# Reading a nanobody interface through its mutants

The target is a bacterial plasmid pRiA4b Orf3-like domain-containing protein, or possibly one domain of it. The site considered here is formed largely by loops and short helices, and mixes aromatic side chains with acidic ones.

Target sequence: MKNQIFKFRVSIDKRIYRVLEVKGGMSLYKFAETITKAYDFYFDHCFGFFNVTQGNIFDSEEVYELFTDLEDCESTPGAKGVKKEYVSAVFHPGKKMTFYFDYGDDWHFLTECLEVNEPNSQKKYPQVVEAKGKIEQYPIYDDEDEEDFDDDAFEEAINQR

Starting nanobody: QVQLVESGGGLVQAGGSLRLSCAASGFTLSPGFTWWYRQAPGKEREWVAAILAGGGSTWYADSVKGRFTISRDNAKNTVYLQMNSLKPEDTAVYYCNVKELRGRLEAKSYWGQGTQVTVSA

Co-folded model of the target and the binder:
């Protein structure tokens, strides 16, 4: 399983997604970094993988989060770390998890394992095999007309991402 | 120096209400991830309620849903836990925990000293 190739669709919504191929032996920490790179995000915030994919992710009973691997940080009860857990131990075809990135900006990526294949000796892994849609981690806003700016709507839009 | 001070605990009869406070100094709760834990004698610590950055996202354990409400007052740098319809099973020491999000894949937890809640039958 660790040498096999796990294919994922990682999506914000139906219009914005990446299809990734990664080795089963990749840690969840490196998988998180791979996802952020596929979206041209900086890997600069804490994160976790949560089994709830619809509704409140904090109702999850299967949780892998960076907090568990930090020395001075209390983990979510029952959570496992991300540095010693790996893709093939957590995922199988059809399994979905939420990759939650940045507890301030609340990025939710639906992470679905599509298939597991043998490695192709002519390919390098990890790789992005399909990319659709563009989204910016830190968008630049035009603030020429601040009187029309709705702080509540803006904060809600950031939190929906 | 960072401090968290819980208050508002006490003795109350079943069916009563209490409001717990967790006041922070030395850092700003927003944007932070705050939750309440409780621990009864001889039992494991359990996660009771949480509130995320932005104040709109909350979580509650099944045992307290519909009875407890978590909220945050950013002007007072304080998180509250409103506890209604209290039961003897809610008897515990209640702690707040706050994660200071430091960026660059770093965070630190702070704990208060706890406040006792005792619910008599």

Residues are numbered sequentially along each chain, without an antibody numbering scheme. Nothing here is measured: every structure and every effect on binding is predicted.

At the start, the nanobody's CDR1 and CDR2 loops meet target Phe58, while CDR3 reaches from target Phe43 across Phe67 to Glu74. Each mutant is built on and compared with the baseline, the best design so far.

## F33E + G54R + L105I + S109T

What happens when all three binding loops change together?

Prediction: Computed binding goes down sharply, and no reliable pose emerges. In the baseline, binder Phe33 rests on target Phe58 and Tyr103, and binder Leu105 nestles among target Phe43, Asp44, His45, Phe47 and Leu66. A charge at 33 or a differently branched side chain at 105 could upset this packing, but the replacements cannot be judged separately. None is kept.

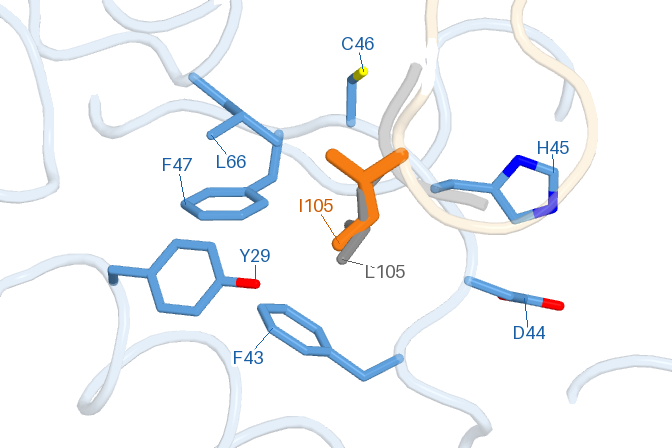
L105I beside target Phe43, His45, Phe47 and Leu66, with the old side chain gray, the new one orange and target residues blue. These views use one predicted model apiece and draw its polar contacts as dashes; the text follows the consensus of the predictions, so the two can differ.

## F33L + T58F + W59F + R104G

How does the design respond to this set, with two phenylalanines in CDR2?

Prediction: Computed binding is about level, so the baseline stays. Binder Leu33 touches target Phe67 in place of Phe58. Binder Phe59 still lies against target Phe58 but lacks tryptophan's ring NH, and the hydrogen bond to target Asp59 disappears. Binder positions 58 and 104 lose their backbone hydrogen bonds to target Asn56 and Asp44. These bonds may be dispensable, or their loss may be offset by new packing.

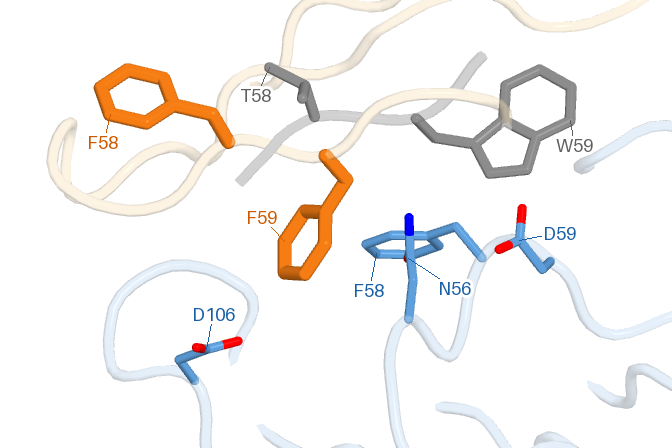
W59F and T58F near target Asn56, Phe58 and Asp59.

## G54H

What does a histidine do at this CDR2 position?

Prediction: The calculation shows no real preference, and the baseline stands. Binder Gly54 has no consistent partner, whereas His54 reaches target Gly104. Meanwhile, binder Leu105 loses touch with target His45. A new contact need not mean a net gain.

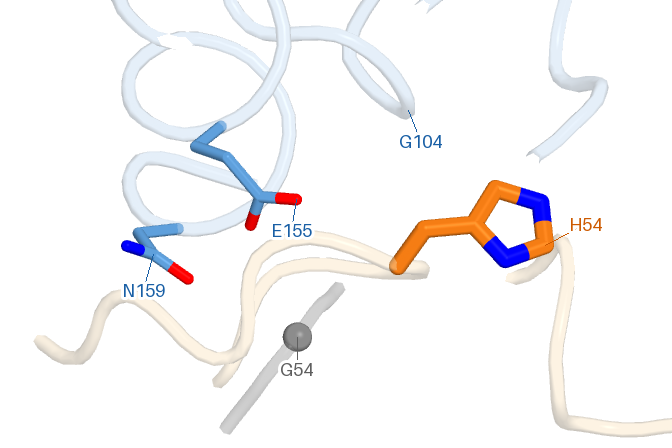
G54H with target Gly104, Glu155 and Asn159.

## L52R + L101F + L105F

What follows from exchanging three leucines in CDR2 and CDR3?

Prediction: The mutant is disfavored by the calculation and is dropped. Binder Arg52 leaves target Phe58 to hydrogen-bond with the backbone of target Gly104 and touch Asp106. Binder Phe101 adds target Cys46 to its neighbors, while binder Phe105 loses target Asp44 and Phe47. Lost hydrophobic packing at 52 or 105 may outweigh the additions.

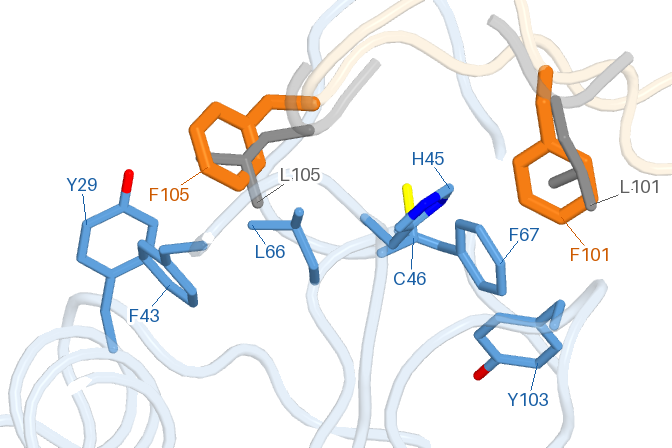
L105F and L101F among target Phe43, His45, Cys46, Leu66, Phe67 and Tyr103.

## L101F

How does this CDR3 replacement fare alone?

Prediction: Computed binding goes up, and the mutant becomes the baseline. Like leucine, binder Phe101 sits against target Phe67 and Tyr103, but it also reaches Cys46. Binder Phe33 now touches target Phe67 too. A broad, flat ring plausibly fills this aromatic patch better. The previous mutant's decline therefore points to L52R, L105F or their combination.

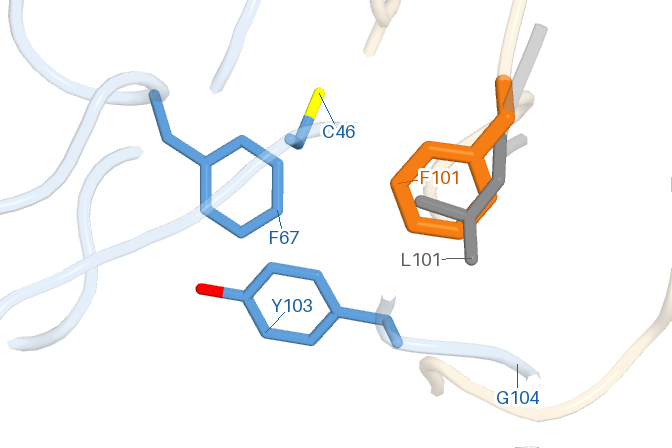
L101F with target Cys46, Phe67 and Tyr103.

## F33R + G55N + T58Q + K99L

What if CDR1 gains a positive charge, CDR3 loses one, and CDR2 takes two amides?

Prediction: The calculation favors this mutant, and all four replacements enter the baseline. Binder Arg33 retains the contact with target Phe67 while adding a salt bridge to Glu65 and hydrogen bonds to Thr76 and the Glu74 backbone. Arginine suits such a boundary, with a stem that can lie against a ring and a charged tip that can reach an acid.

Binder Asn55 hydrogen-bonds to target Asp106, and binder Gln58 makes a backbone hydrogen bond with target Asn56. Binder Leu99 covers target Phe67 and Cys73 as lysine does, though without its bond to the Glu74 backbone. Binder Phe101 loses target Cys46. No single replacement can claim the gain.

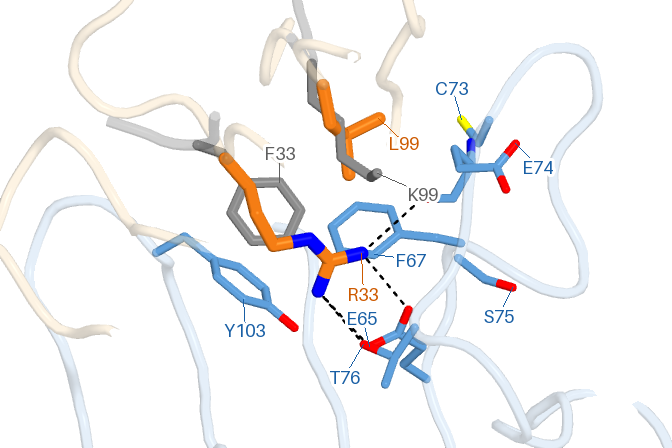
F33R and K99L near target Glu65, Phe67, Cys73, Glu74 and Thr76.

## R33I + L52W + S57M + L99I

How do four hydrophobic replacements across the loops fare?

Prediction: Computed binding goes down, leaving the baseline in place. Binder Ile33 touches target Phe67 and Tyr103 but cannot make arginine's salt bridge or hydrogen bonds. Binder Tyr37, in the framework, also loses target Glu74. The other three replacements keep their partners, so the missing polar contacts are a plausible cause.

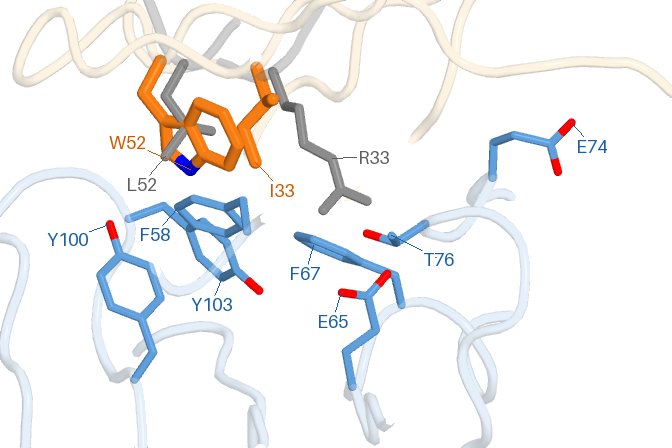
R33I and L52W with target Phe58, Glu65, Phe67, Thr76 and Tyr103.

## L52F + S57A + L105W

What is the effect of rings at 52 and 105, with alanine at 57?

Prediction: The mutant is strongly disfavored by the calculation, which cannot place it with confidence, and it is discarded. In the baseline, binder Leu52 and Ser57 both touch target Phe58. Tryptophan may be too bulky for the target pocket around binder Leu105, although the other replacements could contribute.

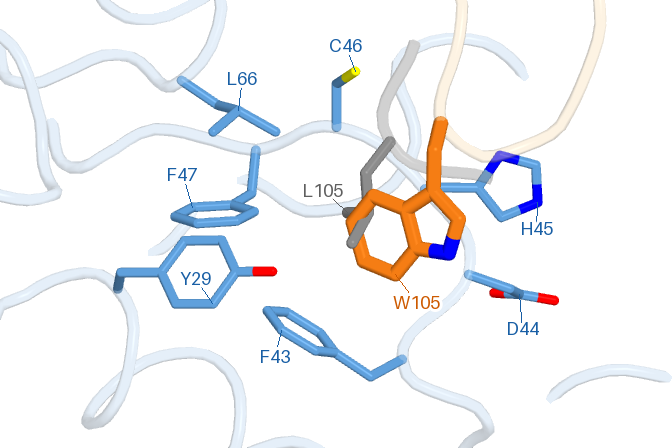
L105W beside target Phe43, His45, Phe47 and Leu66.

## R33F + Q58T + L99V + F101L

What if three positions return to their starting residues and 99 becomes valine?

Prediction: Computed binding goes down, so the baseline holds. Binder Phe33 keeps target Phe67 but none of arginine's polar partners, and the shorter binder Val99 no longer reaches target Cys73. Binder Thr58 and Leu101 keep their contacts. The decline may reflect these losses along with undoing L101F.

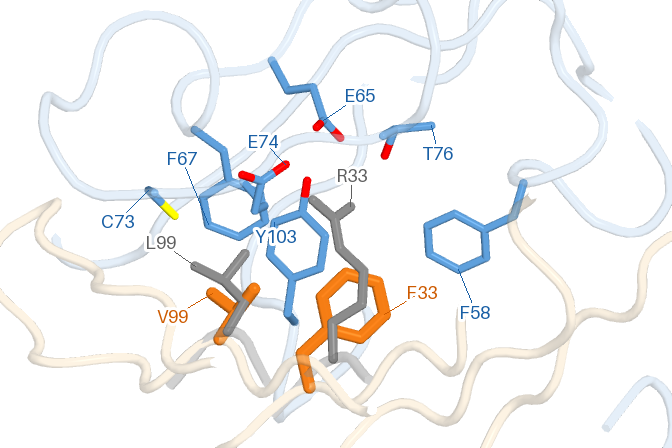
R33F and L99V near target Glu65, Phe67, Cys73 and Thr76.

## R33M + G54S + L99I + L105G

How does the interface take these changes, one of them a glycine in CDR3?

Prediction: Computed binding goes down steeply, with no trustworthy pose, and nothing carries forward. Methionine cannot form the salt bridge from binder position 33 to target Glu65. Glycine at binder position 105 offers no side chain to the pocket at target Phe43 and Phe47, and may loosen the loop. Either could matter, but neither is tested alone.

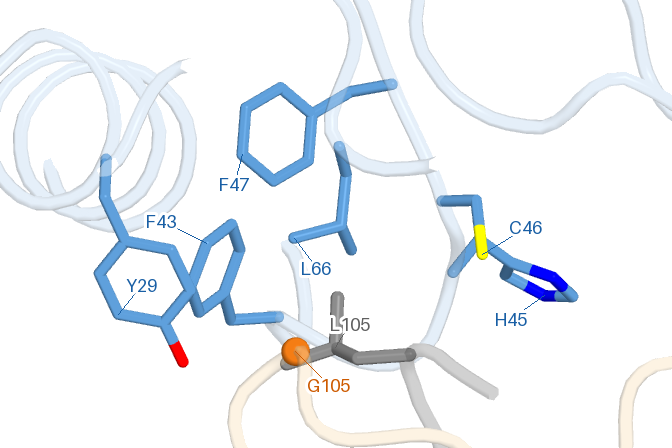
L105G with target Phe43, His45, Phe47 and Leu66.

## L52V

What does one carbon fewer do at this CDR2 position?

Prediction: The calculation disfavors valine, so leucine stays. Binder Val52 still touches target Phe58 and Tyr103, perhaps less snugly. Elsewhere, binder Asn55 gains a hydrogen bond to target Tyr100, but binder Arg104 loses its backbone bond to target Asp44, and binder Leu105 loses target His45. The shorter side chain may subtly shift how the nanobody sits.

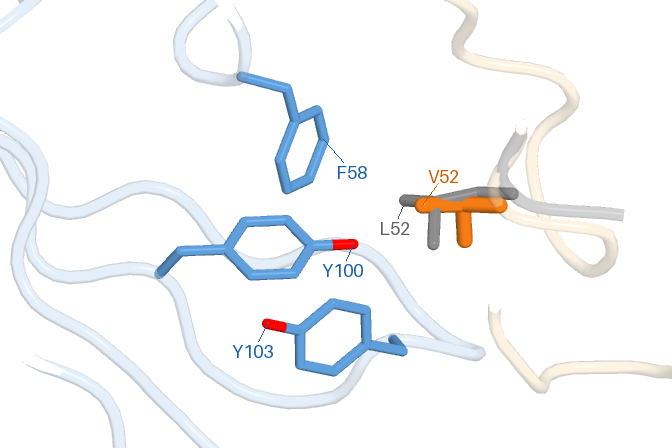
L52V beside target Phe58, Tyr100 and Tyr103.

## R33Q + N97D + L99F + S109T

What comes of changing four binder residues that face the target's Glu65 to Thr76 stretch?

Prediction: This mutant is heavily disfavored by the calculation and has no dependable pose, so the baseline remains. Binder Gln33 lacks the charge to pair with target Glu65, and binder Asp97 could repel target Glu74, which Asn97 touches. Extra bulk at binder positions 99 and 109 might crowd target Cys73. All of these explanations are tentative.

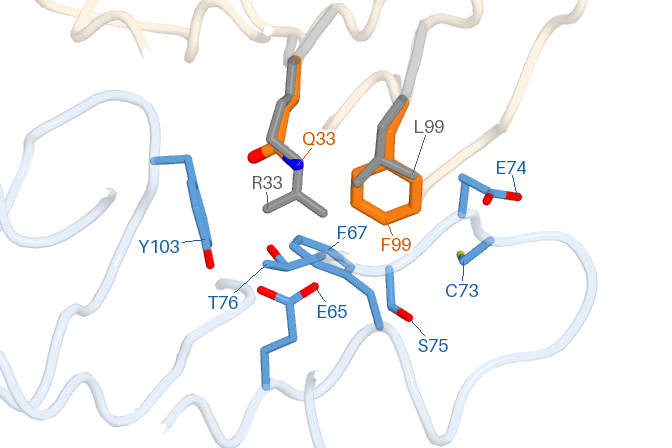
R33Q and L99F overlaid on the baseline pose, near target Glu65, Phe67, Cys73 and Glu74.

## G32A + G54S + R104D

What happens when two glycines gain small side chains and CDR3 reverses a charge?

Prediction: Computed binding goes up, and these three replacements join the baseline. Binder Ser54 hydrogen-bonds to the backbone of target Tyr103 and touches Gly104. Binder Ala32 has no regular target partner, though it may stiffen CDR1. Binder Asp104 preserves the bond to target Asp44, which runs between backbones and so can survive a charge reversal. Binder Arg33 loses its bond to the target Glu74 backbone. Serine's new bond is an appealing explanation, but its share is unknown.

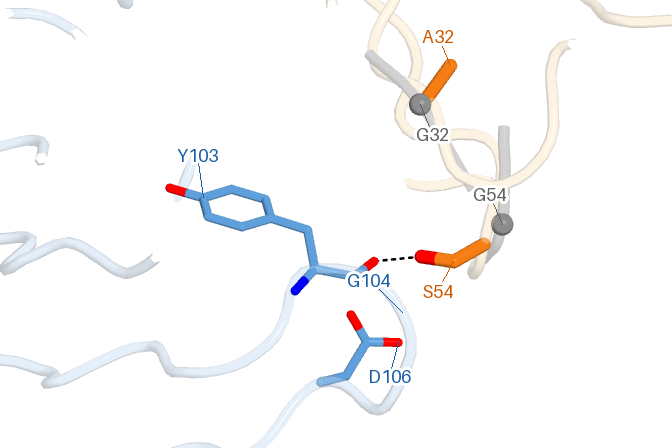
G54S and G32A with target Tyr103, Gly104 and Asp106.

## L52W + S54K + L99K + G103Q

How do larger side chains in CDR2 and CDR3 fare?

Prediction: Computed binding goes down markedly, no convincing pose is found, and the baseline is retained. Binder Lys54 removes the hydroxyl available to the target Tyr103 backbone, and binder Trp52 may crowd target Phe58. Lysine at binder position 99 is compatible with the starting pose, so it is not an obvious sole cause. Binder Gly103 only grazes target Asp44, but its flexibility could matter.

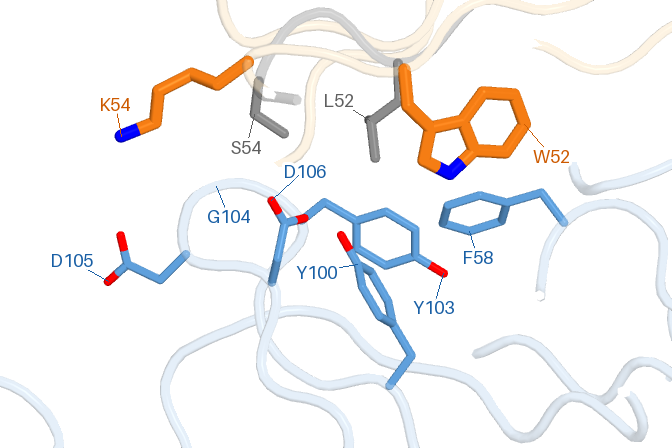
L52W and S54K overlaid on the baseline pose, near target Phe58, Tyr103 and Gly104.

## S54P + N97L + F101L

What results from a proline in CDR2 and two leucines in CDR3?

Prediction: The calculation strongly disfavors the mutant, which is set aside. Binder Pro54 still touches target Gly104 but cannot donate a hydrogen bond to Tyr103. Binder Leu97 puts a nonpolar group against charged target Glu74, and binder Leu101 keeps target Phe67 and Tyr103 with a smaller side chain. The contacts change too little to explain so large a drop.

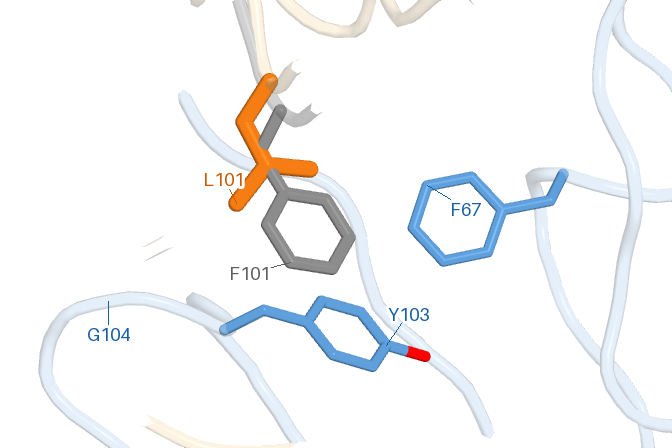
F101L beside target Phe67, Tyr103 and Gly104.

## L99S

What does a small polar residue do at this CDR3 position?

Prediction: Computed binding goes down, and leucine is kept. Binder Ser99 loses target Phe67 and only brushes Cys73 and Glu74. This single replacement suggests that the position needs enough hydrocarbon length to span target Phe67 and Cys73, which leucine and the stem of lysine both supply.

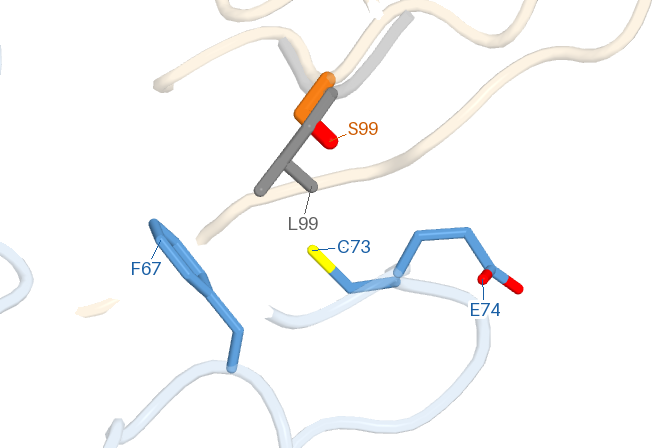
L99S with target Phe67, Cys73 and Glu74.

## The resulting design

The best design overall is the baseline reached with G32A + G54S + R104D, which also carries L101F and F33R + G55N + T58Q + K99L. Its computed binding is far above that of the start, and its interface is predicted with confidence.

Final nanobody: QVQLVESGGGLVQAGGSLRLSCAASGFTLSPARTWWYRQAPGKEREWVAAILASNGSQWYADSVKGRFTISRDNAKNTVYLQMNSLKPEDTAVYYCNVLEFRGDLEAKSYWGQGTQVTVSA

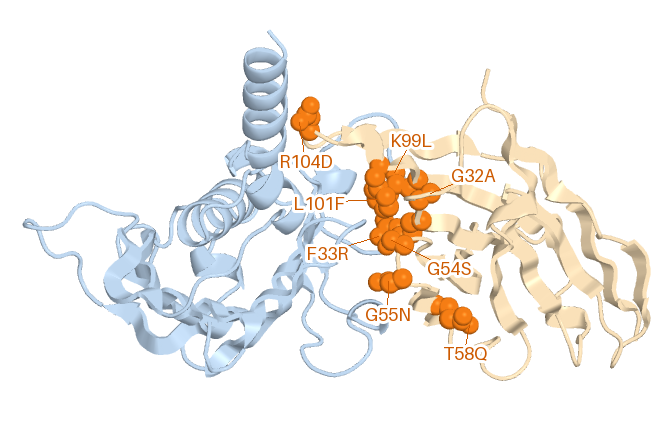
The whole final complex, with the target pale blue, the binder pale orange and side chains that differ from the start as orange spheres.

## What this target wants from a binder

The predictions favor well-fitted hydrophobic side chains against the target's aromatic residues. Single replacements give the clearest evidence: binder position 101 prefers phenylalanine to leucine against target Phe67 and Tyr103, position 52 prefers leucine to valine against target Phe58 and Tyr103, and position 99 prefers leucine to serine against target Phe67 and Cys73.

Binder Leu105 also appears important in the pocket of target Phe43, His45, Phe47 and Leu66. Every mutant that replaces it is disfavored, although each carries other changes.

Around this core, grouped replacements suggest that the predictions favor polar partners: binder Arg33 for target Glu65 and Thr76, binder Ser54 for the target Tyr103 backbone, and binder Asn55 for target Asp106. The final model also holds binder Ser109 against the backbone of target Asp72 and Glu74, with framework Tyr37 and Trp111 meeting that same glutamate.

The calculations argue against shortening the binder's side chains at 52, 99 or 101. Less directly, they discourage bulky or charged residues at 52, resizing or rebranching Leu105, removing the charge of Arg33, and placing an acid or a nonpolar residue at 97 beside target Glu74.